Student: The target is Cmr5, a CRISPR type III-B/RAMP module-associated protein from Aquificaceae. Its largely helical site mixes greasy side chains with lysines and small polar groups. How does a nanobody cover the hydrophobic parts without stranding polar atoms away from water?

The target sequence is: MRMKEQIRAGKAYSFVEEVKNTKDSIEGKYKSLAKRLPQMITQNGLLSTLSFLKSKGKGEHELLLKHICEYLAEELSLEKKDCKYLIKELLNMNLERYMFISQEAIYFAIWLKRIAEGELEDDTP

The starting nanobody, numbered sequentially along its chain, is: QVQLVESGGGLVQAGASLRLSCAASGSLSGILILAMGWYRQAPGKQRELVAAILIWDDSINYADSVKGRFTISRDRAKNMVYLQMNSLKPEDTAVYYCNFVFAFGFLLGDSWGQGTQVTVSS

The two are predicted to dock like this:
Amino acid sequence: MRMKEQIRAGKAYSFVEEVKNTKDSIEGKYKSLAKRLPQMITQNGLLSTLSFLKSKGKGEHELLLKHICEYLAEELSLEKKDCKYLIKELLNMNLERYMFISQEAIYFAIWLKRIAEGELEDDTP
Amino acid sequence: QVQLVESGGGLVQAGASLRLSCAASGSLSGILILAMGWYRQAPGKQRELVAAILIWDDSINYADSVKGRFTISRDRAKNMVYLQMNSLKPEDTAVYYCNFVFAFGFLLGDSWGQGTQVTVSS
Repeated sequence: MRMKEQIRAGKAYSFVEEVKNTKDSIEGKYKSLAKRLPQMITQNGLLSTLSFLKSKGKGEHELLLKHICEYLAEELSLEKKDCKYLIKELLNMNLERYMFISQEAIYFAIWLKRIAEGELEDDTP
Repeated sequence: QVQLVESGGGLVQAGASLRLSCAASGSLSGILILAMGWYRQAPGKQRELVAAILIWDDSINYADSVKGRFTISRDRAKNMVYLQMNSLKPEDTAVYYCNFVFAFGFLLGDSWGQGTQVTVSS
């Protein structure tokens, strides 16, 4: 039987392994974003954070956005795992569900930060 | 607070066109608009979606009953949303409401206009 924290950690590890295996040299930039992600969500809210990542649109921002959307879509048991359908689901939530999924996003972001700090290399100066 | 004002309703004959407008006013500081749309409610019926724009990717969703006849659009700079209604039918008779969905910090909310009457006679 797996605890909720073990599930969060396992998914974060899987996403970080994907970053390590990416042929683009975005590993350090992704690490820097992941370190800021929990604070971005707690200060600006979930939807504002997702919209910011979307607006940057490329490289590490796009990959981080993909990972967050995939995780949350799985938590909501959505049939389609991409960000468009997640956004539609979020917009149709009542406040209680939105606050719940926002808290889930923060817990995941904390694990993603921890795993990225331990597994990814910094940018070389 | 976001306040919405609809305009452009009226009484027209079947087959005519109307263009509805909705303007957002008030302070938008700290507000992220996420969706804009039009709903309608005929007497004795539930309010139903007519058309909506998802700001995420500007994708548009229409009710089946209005596809090909109605077009939703927006003005990004003025925070306005429009509904061009062509080939109007008596069954399009309803009060039309605009709706914006937005985020402000941790809050998710929406605002509704007061509605504008559209009446289509035979």

Tutor: We can compare each mutant with the working design, the best one so far. Every structure and binding effect here is predicted by computer, not measured.

Student: Binder G105, in CDR3, only grazes target N44 and G45. Where would you sort G105->P: stronger binder, weaker binder, or no change?

Tutor: Weaker binder, by prediction, so we keep the starting design. The mutant has no reliable pose. Proline may restrict a backbone that needs glycine's freedom.

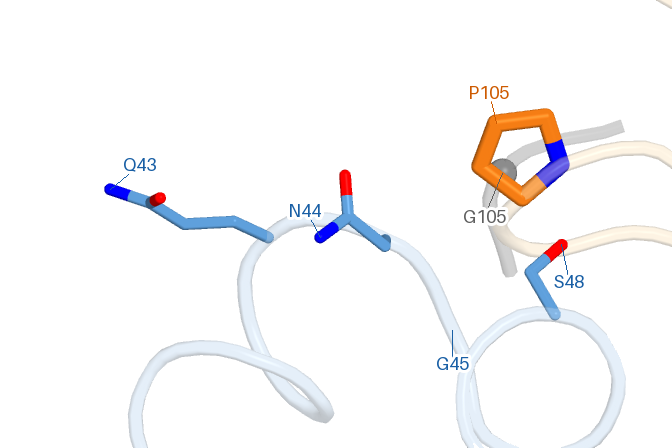
G105->P is shown near target Q43, N44, G45 and S48, with the old side chain gray, the new one orange and target residues blue. Each close-up shows one of several predicted models, with close polar atoms joined by dashes; some don't hold up in repeat predictions, and the text doesn't count them.

Student: Binder L32, in CDR1, rests on target S48. With L32->N, plus G105->L beside target N44 and G45, does the mutant hold on more tightly?

Tutor: Seemingly not; its predicted grip loosens, and both changes are dropped. No dependable pose emerges, so lost hydrophobic contact at 32 and crowding at 105 both remain possible.

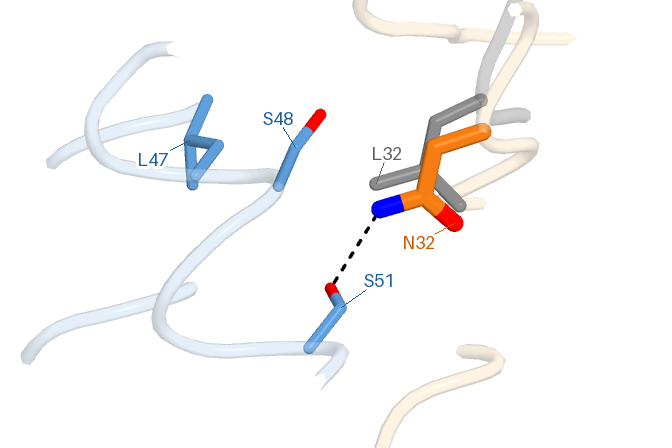
L32->N is shown with target L47, S48 and S51.

Student: Binder L34, also in CDR1, lies against target L47 and L91. What does L34->M mean for target engagement?

Tutor: Probably much stronger engagement, and this becomes the working design. M34 keeps only L91, but binder L54 gains target K84, binder A103 gains target L47, and binder L107 gains target L95. Unbranched, flexible methionine may let the surrounding loops settle closer.

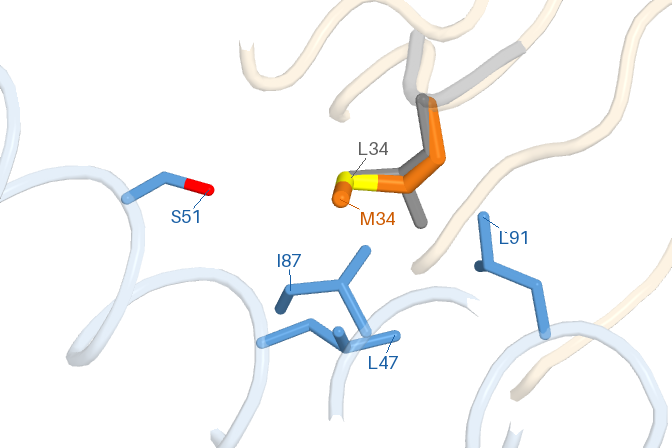
L34->M is shown with target L47, S51, I87 and L91.

Student: Binder W56, in CDR2, touches target L50, K54, L65, C83, K84 and I87. Is W56->Y an improvement or a regression?

Tutor: A large regression in predicted binding. Tyrosine loses L50 and L65. Binder L54 shifts from target K84 to I87, and K84 also loses its salt bridge with binder D57 and its hydrogen bond with binder S59. The smaller, more polar ring apparently fits this hydrophobic patch poorly.

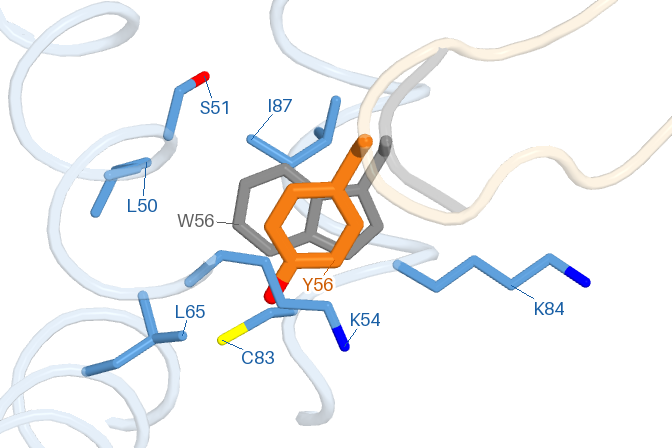
W56->Y is shown with target L50, K54, L65, C83, K84 and I87.

Student: Then sort W56->F, replacing the same tryptophan on the same patch: stronger, weaker, or no change?

Tutor: Weaker in the model, so W56 stays. Phenylalanine keeps most of the patch and adds target S51, while binder L54 gains target I87. Yet target K84 loses the ring and its bonds to binder D57 and S59. Both smaller rings lose those bonds, suggesting that tryptophan's size helps position the loop.

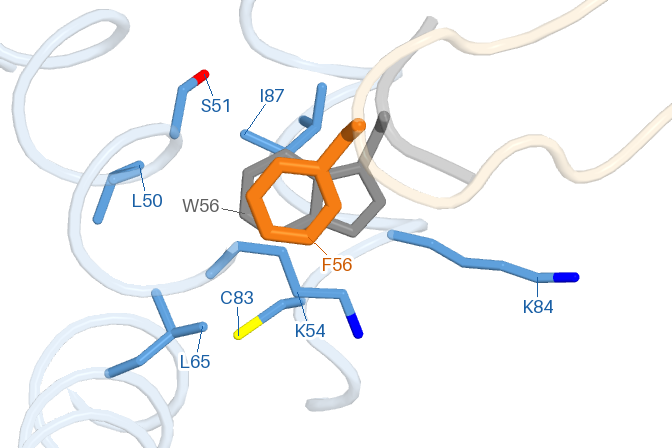
W56->F is shown with target L50, S51, K54, L65, K84 and I87.

Student: Binder D57 lies against target K84 and forms that salt bridge. Does the D57->Y mutant hold on more tightly?

Tutor: Seemingly not; its modelled grip loosens greatly. There is no trustworthy pose to inspect, but a bulky, neutral ring cannot replace the charge pairing with lysine, which is a plausible cause.

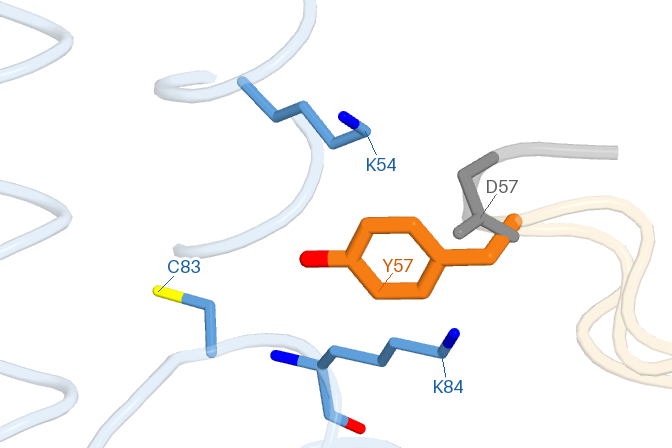
D57->Y is shown with target K54, C83 and K84.

Student: Binder V101, in CDR3, just brushes target L91. Predict the consequence of V101->P for engagement.

Tutor: Probably no change in engagement, so valine stays. Proline makes no lasting target contact, and binder L54 loses target K84. These contacts seem to contribute little here.

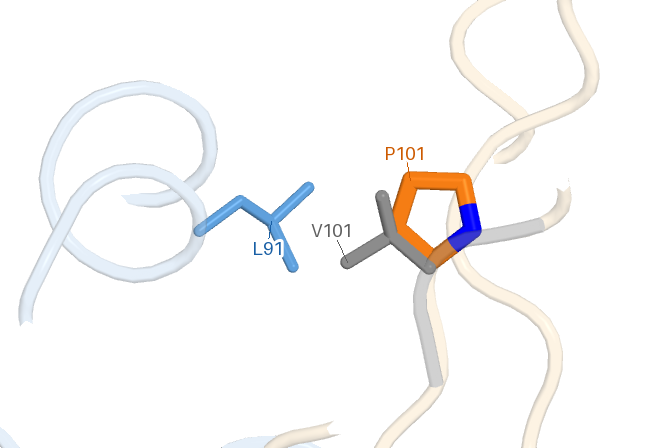
V101->P is shown with target L91.

Student: Binder F106, in CDR3, sits on target T42 and G45. Is F106->I an improvement or a regression?

Tutor: A predicted improvement, and it joins M34 in the working design. I106 keeps G45 and trades T42 for target M99. Binder V101 now presses on target L91, though binder L54 loses target K84. A compact aliphatic group may fit beside methionine better than the ring does.

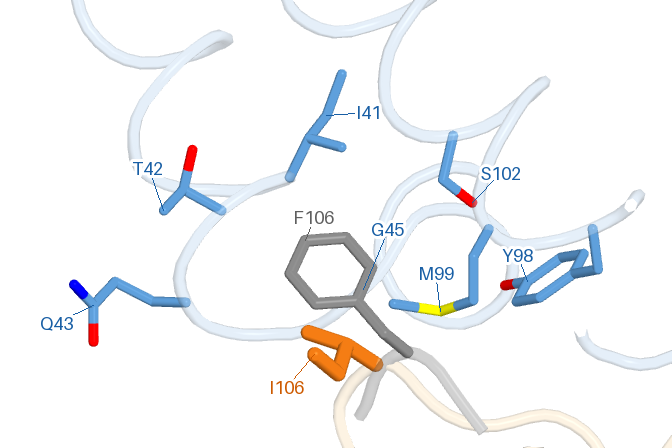
F106->I is shown with target T42, G45, Y98 and M99.

Student: Back to binder L32, which rests on target S48. Which bin takes L32->V: stronger, weaker, or no change?

Tutor: Weaker, as computed, so leucine stays. Valine still meets S48, but binder V101 loses its packing against target L91. The shorter side chain may subtly alter how the binder sits.

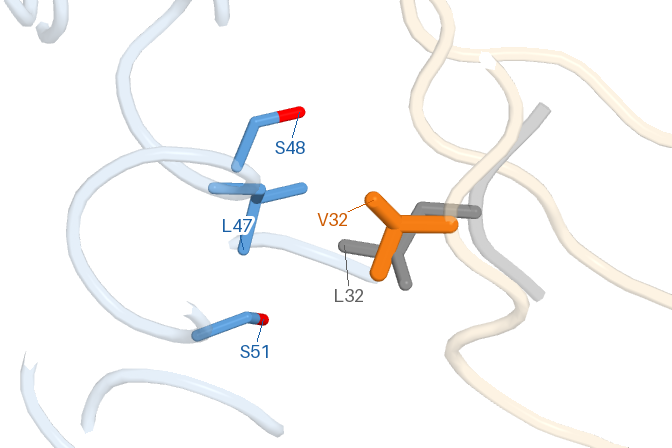
L32->V is shown with target L47, S48 and S51.

Student: In CDR3, binder F104 has no lasting target contact, while binder L108 touches target L91 and Y98. Do F104->K and L108->K together tighten the hold?

Tutor: Seemingly yes; predicted binding improves, and both enter the working design. K104 still has no steady partner. K108 lies along target L47, L90, M93 and Y98 and hydrogen-bonds to the backbone of target L91 and M93, while binder L107 gains target M99. Lysine's carbon chain can cover greasy surface as its amine reaches carbonyls at a helix end. That suggests a role for K108, but this pair cannot assign the credit.

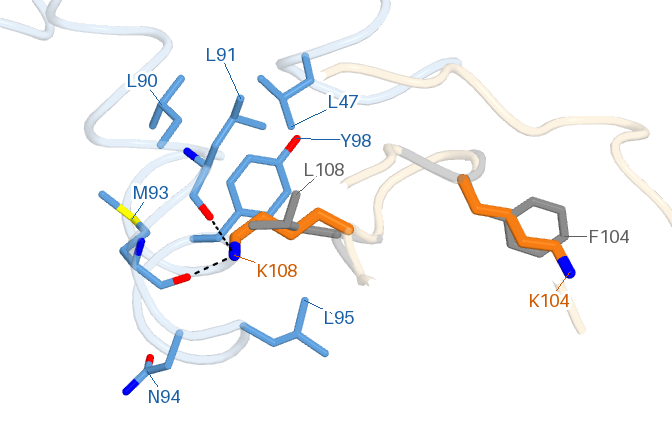
L108->K and F104->K are shown with target L47, L90, L91, M93 and Y98.

Student: Binder D57 still pairs with target K84. What do you predict for engagement after D57->T?

Tutor: Probably weaker engagement, so aspartate stays. Threonine scarcely reaches K84, and binder L32 loses target S48, although binder W56 gains target S51. Being small and polar appears not to make up for the missing charge.

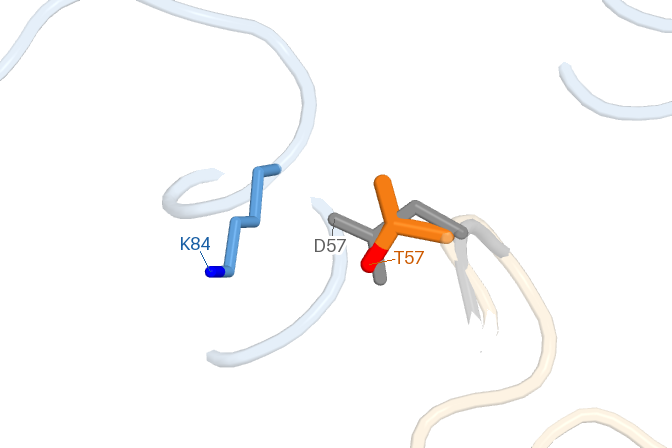
D57->T is shown with target K84.

Student: Binder W56 covers the patch around target L50 and I87, and binder K108 bonds to the backbone of target L91 and M93. Is W56->K with K108->V an improvement or a regression?

Tutor: A large predicted regression, and neither is kept. The model finds no convincing pose. Lysine lacks the broad ring and valine cannot make those side-chain hydrogen bonds, so either or both could be responsible.

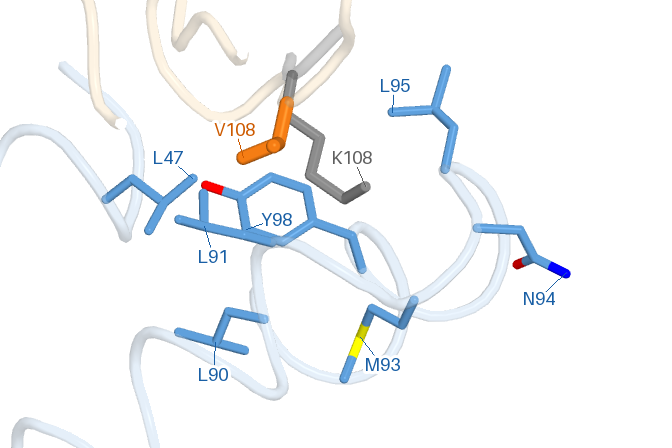
K108->V is shown with the mutant laid onto the earlier design's pose, near target L47, L90, L91, M93 and Y98.

Student: Binder L54, in CDR2, now leans on target K88. Sort L54->S combined with K108->L, which replaces the backbone-bonding lysine: stronger, weaker, or no change?

Tutor: Much weaker, by prediction. S54 only skims target I87 and L91, and L108 keeps just target Y98. Binder W56 and D57 both lose target K84, salt bridge included. Two parts of the interface seem to suffer at once, so the working design stands.

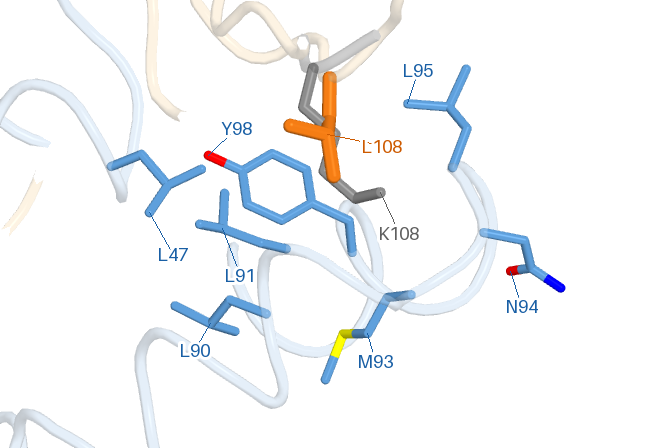
K108->L is shown with target L47, L90, L91, M93 and Y98.

Student: Binder L54 touches target K88, and binder G105 lightly meets target N44, G45 and S48. Does L54->Y with G105->S hold on more tightly?

Tutor: Seemingly not; its computed grip loosens sharply. Both changes add bulk and might crowd the interface, but without a reliable pose the contacts offer no explanation.

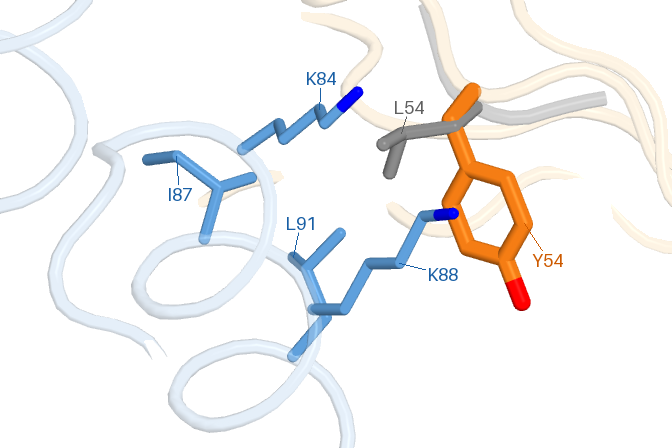
L54->Y is shown with target K84, I87, K88 and L91.

Student: Predict the consequence of D57->F, again replacing the binder's salt-bridge partner for target K84.

Tutor: Probably far weaker engagement. F57 touches target C83, K84 and I87, but the salt bridge is gone, binder W56 loses C83 and K84, and binder L32 loses target S48. The new ring may compete with tryptophan for the same surface.

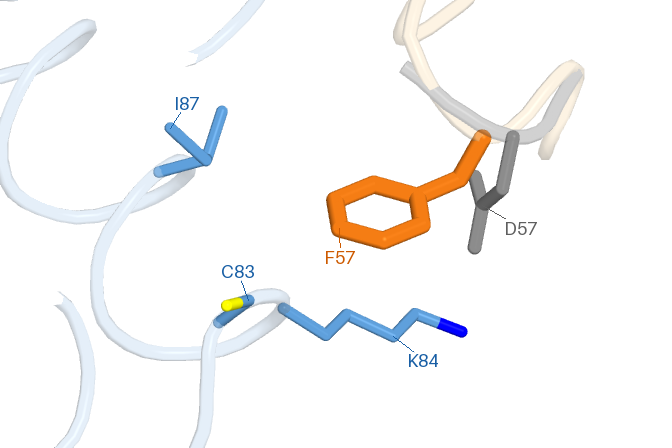
D57->F is shown with target C83, K84 and I87.

Student: Binder K108 contacts target L47, L90, M93 and Y98, besides making its backbone bonds. Is K108->L alone an improvement or a regression?

Tutor: A regression in expected binding. Leucine touches target L91 and Y98 without hydrogen bonds, and binder L107 loses target M99. Because binder K104 is still present, this isolates a benefit of lysine at 108. The drop is milder than with L54->S added, implying that binder L54 matters too.

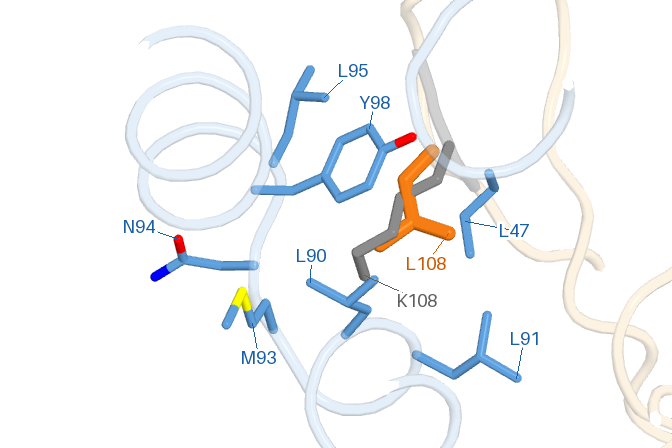
K108->L is shown with target L47, L90, L91, M93, L95 and Y98.

Student: Which design comes out best overall?

Tutor: The one carrying L34->M, F104->K, F106->I and L108->K. It is predicted to bind far better than the start, with a confidently modelled interface.

Its sequence is: QVQLVESGGGLVQAGASLRLSCAASGSLSGILIMAMGWYRQAPGKQRELVAAILIWDDSINYADSVKGRFTISRDRAKNMVYLQMNSLKPEDTAVYYCNFVFAKGILKGDSWGQGTQVTVSS

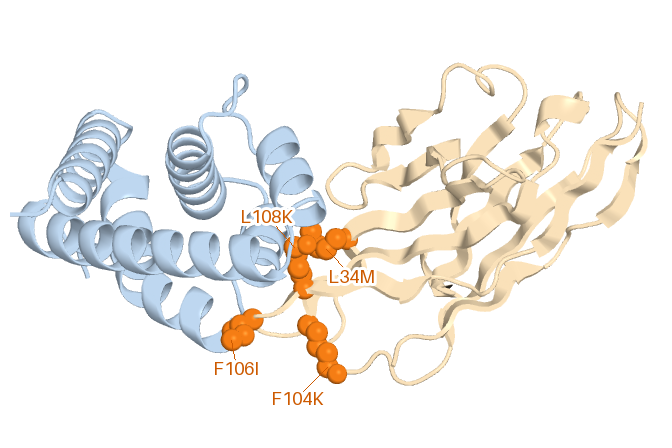
The whole final complex is shown with the target pale blue, the binder pale orange and side chains that differ from the start as orange spheres.

Student: So what does this target want from a binder?

Tutor: In CDR2, the predictions favor a large aromatic W56 on the patch around target L50, L65 and I87, an acidic D57 against target K84, and an aliphatic L54 on target K88. In CDR1, they favor leucine at 32 over target S48 and flexible M34 against target I87 and L91.

In CDR3, they favor hydrophobic I106 and L107 near target M99, supported by V101 on target L91 and A103 on target L47, with K108 supplying both packing and hydrogen bonds to the target backbone. Binder K104 has no demonstrated role of its own.

They disfavor smaller rings at binder position 56, neutral residues and especially aromatics at 57, valine at 32, proline at 105 and leucine at 108. Greasy contact alone appears insufficient here: the preferred design covers the hydrophobic surface while also satisfying the charge and backbone groups beside it.